Side-chain replacements in a minibinder for a STAS domain-containing protein

The target is a STAS domain-containing protein from Verrucomicrobiota.

Target sequence: MTDSTTSLYYAVTECVAWIRVQGRANCIVGVDFMTLMKELASKGHRSFTLDLRECILMDSSFLGTLAGLEQEVGIDNLKSGHHRVELAGANQRVADLIENLGLHEYFILSRELPAFPEQWIPVPPSSARNSRLLCSKMSLDAHEVIVRLNPANESKFRDVVEFLKEDVKRLEEGGNSAPPA

Starting binder sequence: SYERLDRIIEALRDNGITPEEVIDEYEEEHGKEKAERLAWLLQQYTSREYLDEGDDEDLEIIDDLIDVILLLL

Folding the sequences together gives this model.
Amino acid sequence: MTDSTTSLYYAVTECVAWIRVQGRANCIVGVDFMTLMKELASKGHRSFTLDLRECILMDSSFLGTLAGLEQEVGIDNLKSGHHRVELAGANQRVADLIENLGLHEYFILSRELPAFPEQWIPVPPSSARNSRLLCSKMSLDAHEVIVRLNPANESKFRDVVEFLKEDVKRLEEGGNSAPPA
Amino acid sequence: SYERLDRIIEALRDNGITPEEVIDEYEEEHGKEKAERLAWLLQQYTSREYLDEGDDEDLEIIDDLIDVILLLL
Repeated sequence: MTDSTTSLYYAVTECVAWIRVQGRANCIVGVDFMTLMKELASKGHRSFTLDLRECILMDSSFLGTLAGLEQEVGIDNLKSGHHRVELAGANQRVADLIENLGLHEYFILSRELPAFPEQWIPVPPSSARNSRLLCSKMSLDAHEVIVRLNPANESKFRDVVEFLKEDVKRLEEGGNSAPPA
Repeated sequence: SYERLDRIIEALRDNGITPEEVIDEYEEEHGKEKAERLAWLLQQYTSREYLDEGDDEDLEIIDDLIDVILLLL
């Protein structure tokens, strides 16, 4: 079973682009999330807040994708902290994940709920969610970011990274019997 | 191997993913009978009462578990 129950929405207010995740924040929805972020960034938005009030689970693949946004979409994550992604309404499981992986400095974890937009635009699921290869590549990149940002994570994810590399290789070979150029 | 599975289990714990959630995802992909066998194998593995032995069906279940875990991380 894939991620058919997870929904994305966005809203734009004067200073903030908002993304709402309903359901599981994982590499599958991450494909559509990254596409949305690239579109919003291309329109000049630089301040982002995730509405996680109905996000029941976030895994390390999605967290690593968030932590790597600067590289993927060209949003400057300056040391001044003005371009960090804000996470609003996150549950205890999400907060524990950030703490367990030692990544708190890369996020603003809001203690109080902001004034959320009332009008949201749904983001229809794309066919890219069905690509096991894209999901595995995104997960691999995310875990490499997590290890780069906090080297204490290397031993935790060494085998995960090795398995993901093997999975990507297998999926690329299974696609046409020859490695991609 | 046994040591690699330990590290992957630790990564699951850091993600806050429960054994029940893993077994539920496995059942969705591979069916109830294999998921019940997996639950039993995990209980034996956790107790450390058995050395890993090469039952071909059990090894396939463990390989499939790794694939499921990668979807949850």

Every structure here is computed, and every effect on binding is a prediction drawn from the modelled interface rather than a measurement.

Our first candidate makes the replacement p.Arg7Glu in the starting binder, our initial reference, and predicted affinity decreases. Arg7, on binder helix 1, forms a salt bridge with the target's Asp159. Glutamate reverses the charge, probably turning attraction into repulsion, though the candidate cannot be placed reliably on the target.

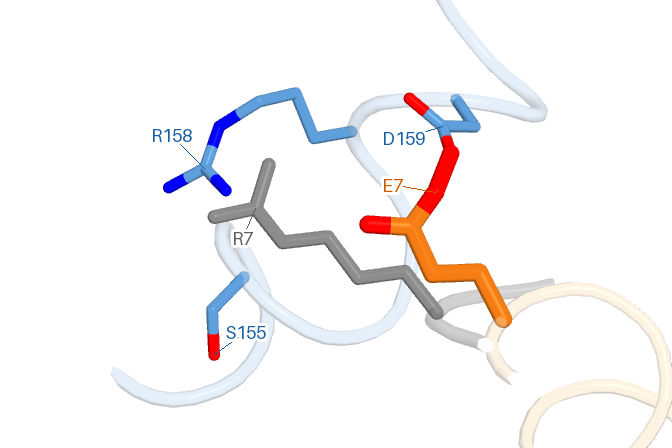
The replacement p.Arg7Glu, old side chain gray and new orange, with target residues Ser155, Arg158 and Asp159 in blue. Only one of the repeated predictions is pictured each time, with dashes for its possible hydrogen bonds; the description keeps to bonds found in a majority of the models.

Next we combine p.Ile8Asn, p.Leu71Asp and p.Leu72Arg, which are expected to reduce affinity. In the reference, Ile8 rests against the target's Phe163, while both leucines, on helix 4, graze the target's Asp59. The new contacts are uncertain. Trading hydrophobic side chains for polar or charged ones may cost packing, but we cannot single out one replacement.

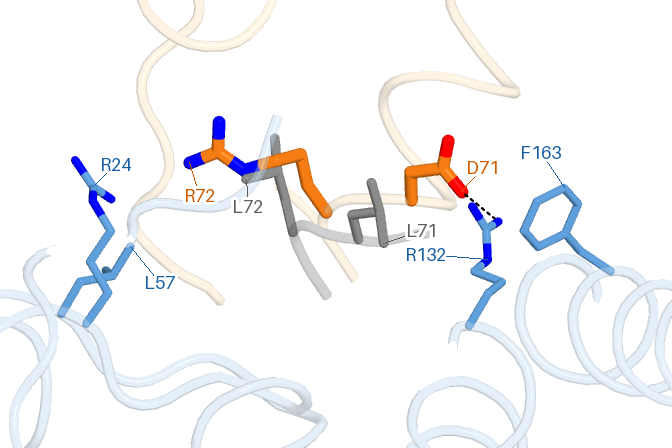
The replacements p.Leu71Asp and p.Leu72Arg, with target Arg24, Leu57, Arg132 and Phe163.

The candidate with p.Asp14Tyr, p.Asp67Glu and p.Leu73His comes out behind in the prediction. Leu73, the binder's terminal residue, lies against target Val160 and hydrogen-bonds through its backbone to target Ser60 and Ser61. Histidine may be too polar beside that valine. Binder Asp14 has no regular partner, and Asp67 sits near target Asp167, a pairing of like charges that glutamate would preserve. No dependable arrangement emerges to check these ideas.

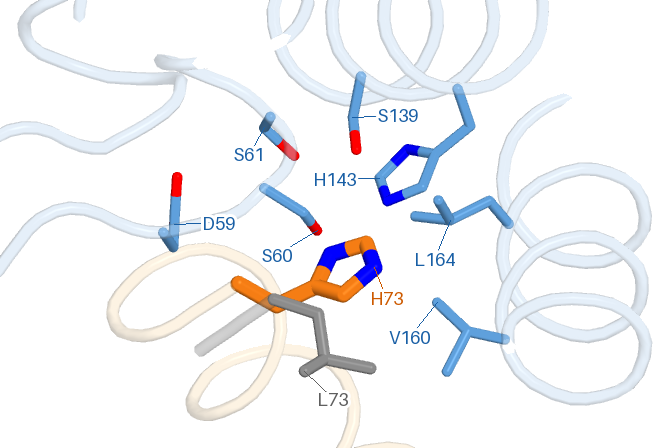
The replacement p.Leu73His, with target residues including Ser60, Ser61, His143 and Val160.

With p.Asp14Ala, p.Ile17Asp and p.Leu73Ser, predicted affinity decreases. Of the original residues, only Leu73 consistently touches the target. Small, polar serine would offer little to the target's Val160, although the candidate's position is unresolved and the new charge in the binder's loop could also matter.

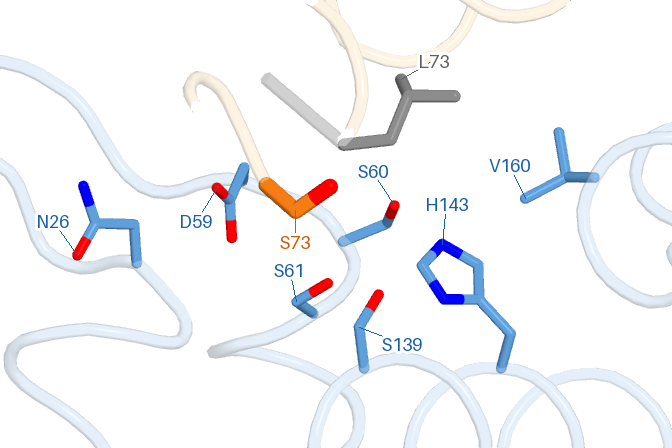
The replacement p.Leu73Ser overlaid on the reference, with target residues including Ser60, Ser61 and Val160.

Together, p.Asn15Ala, p.Arg48Gly and p.Leu73Val are expected to reduce affinity. Neither Asn15, on binder helix 1, nor Arg48, in a binder loop, has a lasting target contact in the reference, and valine keeps the terminus hydrophobic. Without a trustworthy model of the new complex, the contacts leave this unexplained.

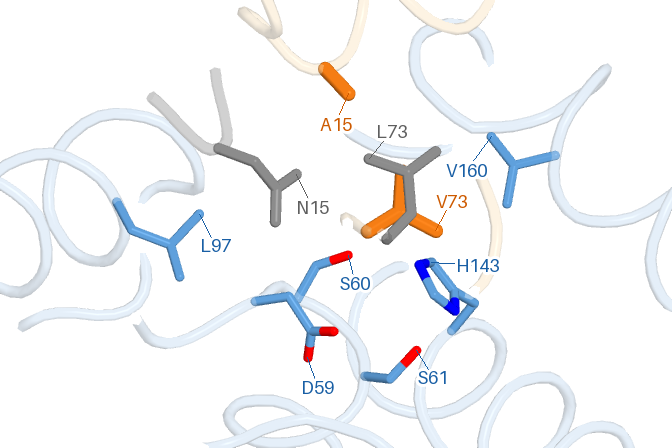
The replacements p.Leu73Val and p.Asn15Ala, with target residues including Asp59, Ser60, Ser61 and Val160.

Combining p.Ala11Ser, p.Asn15Ala and p.Leu73Val also lowers predicted affinity. Binder Ala11 just brushes the target's Lys156 and Val160, and we cannot tell where serine's hydroxyl would settle. This candidate shares two replacements with the previous one, so the pair cannot separate their effects.

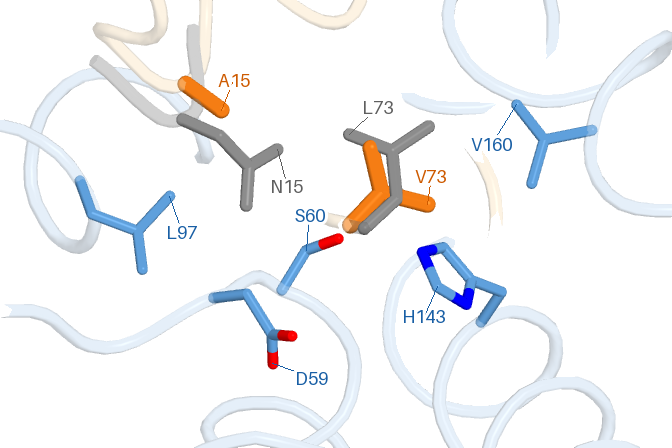
The replacements p.Leu73Val and p.Asn15Ala, with target Asp59, Ser60, Leu97, His143 and Val160.

A candidate carrying p.Glu21Asp, p.Glu28Asp and p.Leu73Ala falls behind in the prediction. On binder helix 2, Glu21 forms a salt bridge with target Arg93, while Glu28 has no consistent partner. Every replacement shortens a side chain, so lost reach toward the target's Arg93 or Val160 is plausible, though the new geometry is unclear.

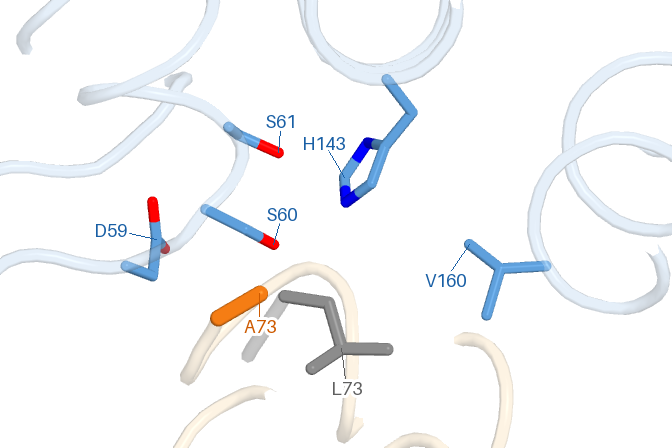
The replacement p.Leu73Ala overlaid on the reference, with target residues including Ser60, Ser61 and Val160.

For p.Arg7Leu, p.Glu29Ser and p.Leu70Glu, the prediction is reduced affinity. Leucine cannot keep Arg7's salt bridge to target Asp159, and glutamate brings a charge to where binder Leu70 meets target Leu164. Binder Glu29 has no stable contact to lose. Either chemical mismatch could contribute, but the modelled complex is too uncertain to say.

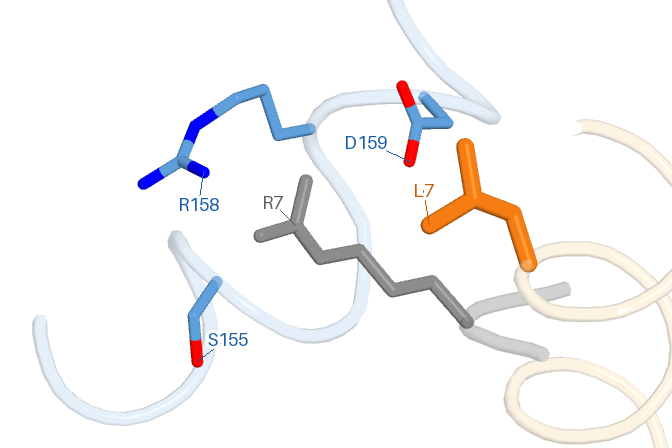
The replacement p.Arg7Leu overlaid on the reference, with target Ser155, Arg158 and Asp159.

On its own, p.Asn15Phe decreases predicted affinity. Asn15 holds no persistent target contact here, and the candidate finds no convincing placement, so contacts give no explanation. Perhaps a bulky ring fits poorly where a small polar amide sits.

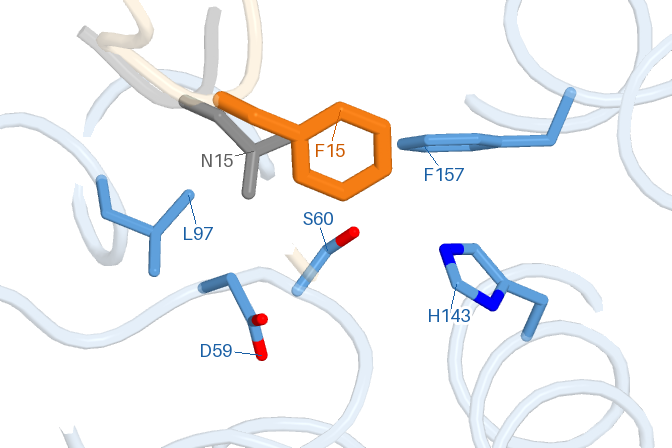
The replacement p.Asn15Phe overlaid on the reference, with target residues including Asp59, Ser60 and Leu97.

Now take p.Ile8Val, p.Glu21Tyr and p.Leu72Asn, which come out behind in the prediction. Tyrosine lacks the charge that pairs Glu21 with target Arg93, and valine offers less surface to target Phe163. Binder Leu72 has only a glancing contact to give up. With the new interface undetermined, these remain possible causes.

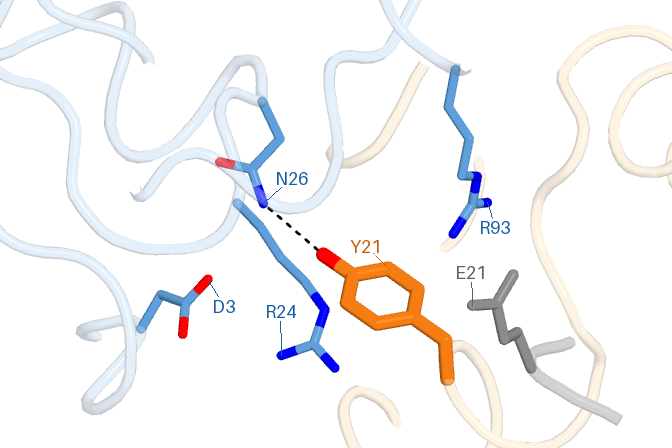
The replacement p.Glu21Tyr, with target Asp3, Arg24, Asn26 and Arg93.

The set p.Arg4Tyr, p.Glu28Lys and p.Leu73Ala is expected to reduce affinity. It alters the binder's Arg4, which leans on target Phe163, reverses a charge on helix 2, and trims the terminal side chain to a methyl group. Alanine may be too short for target Val160, but no reliable structure confirms that.

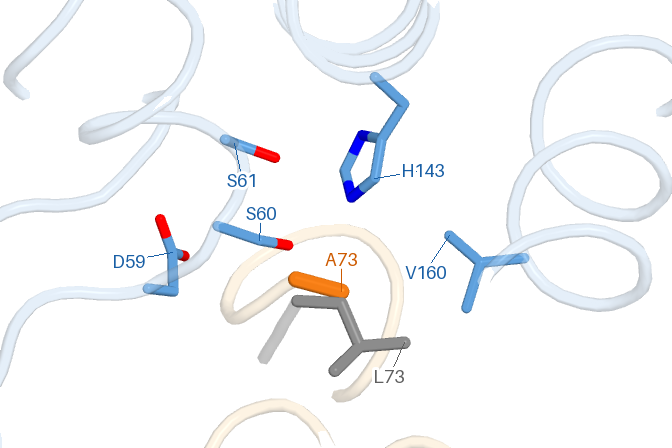
The replacement p.Leu73Ala, with target Asp59, Ser60, Ser61, His143 and Val160.

When we introduce p.Asp14Gln, p.Gly16Glu and p.Leu73Tyr, predicted affinity drops. Binder Asp14 and Gly16 make no sustained target contact in the reference. Tyrosine might crowd the space beside target Val160, or losing glycine might strain the binder's loop. The candidate's own contacts cannot be assigned.

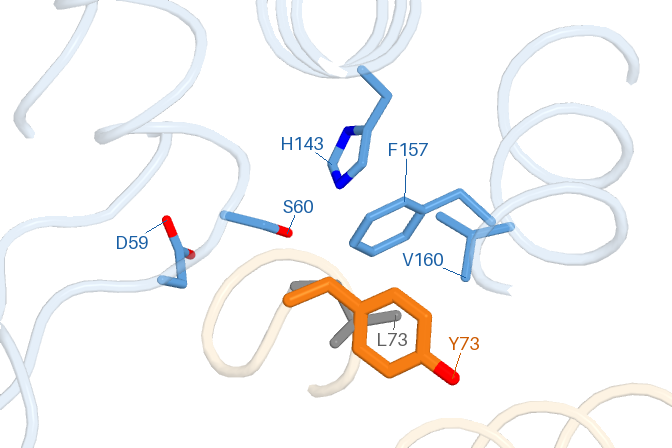
The replacement p.Leu73Tyr, with target Asp59, Ser60, His143, Phe157 and Val160.

With p.Leu73Val alone, predicted affinity increases greatly, and this candidate becomes the reference. Val73 keeps a backbone hydrogen bond to target Ser61 and still nestles against target Val160, while the bond to Ser60 goes. Elsewhere, binder Asn15 now meets target Asp59, and binder Leu70 reaches Val160. The compact, branched side chain may let these neighbours settle closer. Both earlier candidates containing this valine also lack Asn15, which may be why they trail.

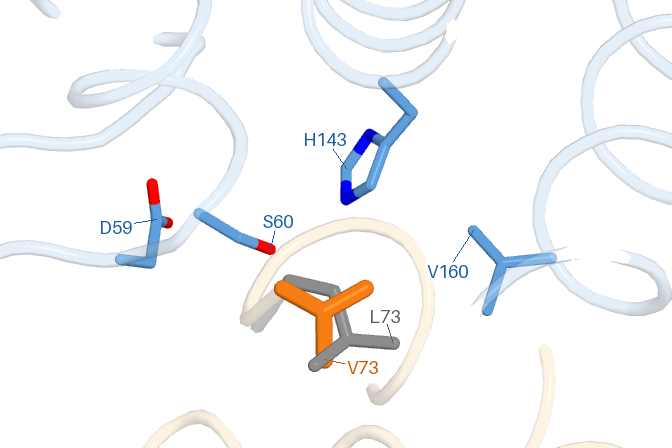
The replacement p.Leu73Val, with target Asp59, Ser60, His143 and Val160.

Adding p.Asn15Ala to this reference is expected to reduce affinity sharply. Asn15 lies against the target's Asp59 and Ser60 and hydrogen-bonds with Ser60, including its backbone. Alanine has no side-chain amide and merely skims target Leu97. Binder Val73 also loses its packing against target Val160, which suggests that the two binder positions work together.

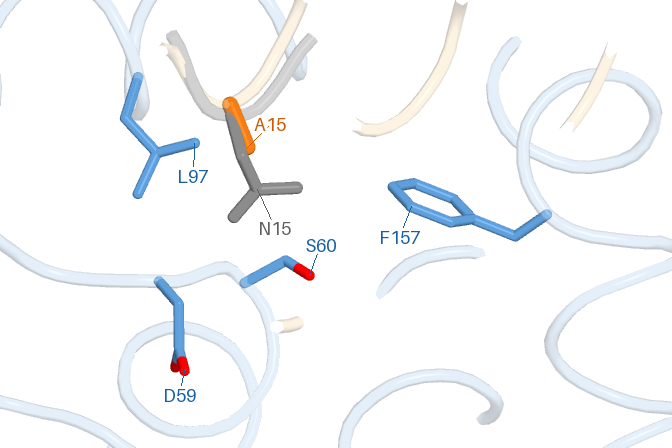
The replacement p.Asn15Ala, with target Asp59, Ser60, Leu97 and Phe157.

The candidate with p.Asn15Ser, p.Glu25Asp and p.Val73Leu comes out behind in the prediction. Ser15 keeps none of asparagine's contacts, whereas Asp25 preserves the salt bridge to target Arg24. Leu73 makes backbone hydrogen bonds to target Ser60, Ser61 and His143 without packing against Val160, and binder Leu71 gains contact with target Arg132. These gains apparently do not offset the losses, so the reference stays.

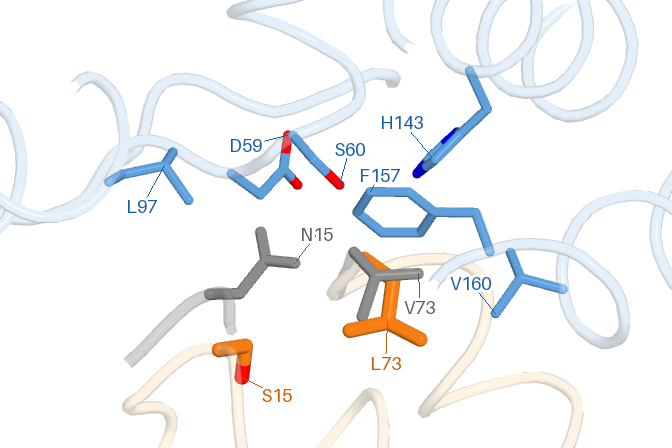
The replacements p.Val73Leu and p.Asn15Ser, with target residues including Asp59, Ser60, His143 and Val160.

Together, p.Asp14Tyr, p.Thr46Ile and p.Leu71Met are expected to enhance affinity substantially, and all are carried forward. Leu71 only grazes the target's Asn26, Cys27, Asp59 and Arg132, while the longer, flexible methionine packs against target Ile28 and Arg132. Tyr14 retains what Asp14 does in this reference, hydrogen-bonding through its backbone to target Asn100 and resting on target Lys156. Position 46, on binder helix 3, has no regular target partner before or after. Methionine shows the clearest change in contacts, but no candidate isolates its contribution.

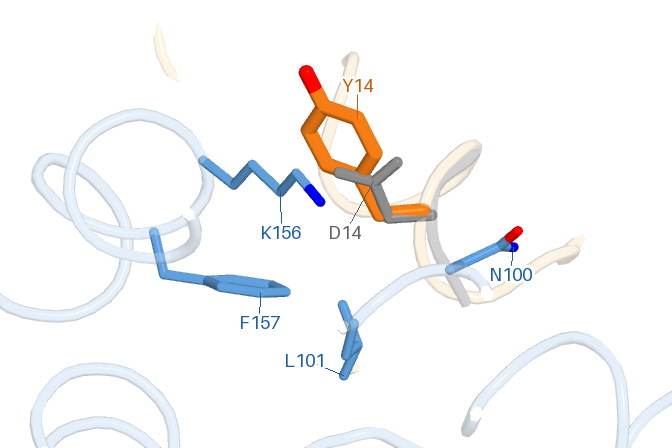
The replacement p.Asp14Tyr, with target Asn100, Leu101, Lys156 and Phe157.

That candidate is the best overall, far ahead of the start in the prediction and with a confidently modelled interface. It carries p.Asp14Tyr, p.Thr46Ile, p.Leu71Met and p.Leu73Val.

Final binder sequence: SYERLDRIIEALRYNGITPEEVIDEYEEEHGKEKAERLAWLLQQYISREYLDEGDDEDLEIIDDLIDVILMLV

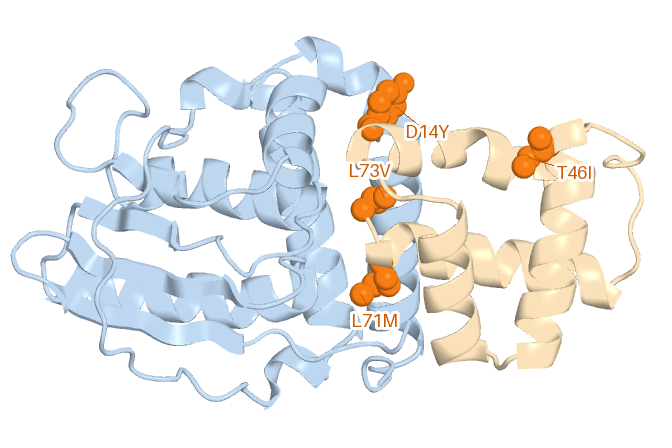
The whole final complex, target pale blue and binder pale orange, with side chains that differ from the start as orange spheres.

So what does this target want? Most clearly, the predictions favor a compact hydrophobic valine at binder position 73, against target Val160, together with asparagine at 15 to hydrogen-bond with target Ser60. In the favored model, the binder's Arg4, Arg7, Ile8, Ile66 and Leu70 gather around target Phe163, suggesting a need for ample hydrocarbon surface there. Methionine at 71 reaches target Ile28 and Arg132, though it is favored only as a set with Tyr14 and Ile46.

Around this core, the predictions favor complementary charges: binder Arg7 facing target Asp159 and Glu162, binder Arg4 facing target Glu166, and binder Glu21 and Glu25 facing target Arg93 and Arg24, respectively. They argue against an acid at binder position 7 and against alanine or phenylalanine at 15. More tentatively, since the evidence comes from combined replacements, they discourage polar or charged residues at 8, 70 and 71, and tiny, polar or aromatic ones at 73.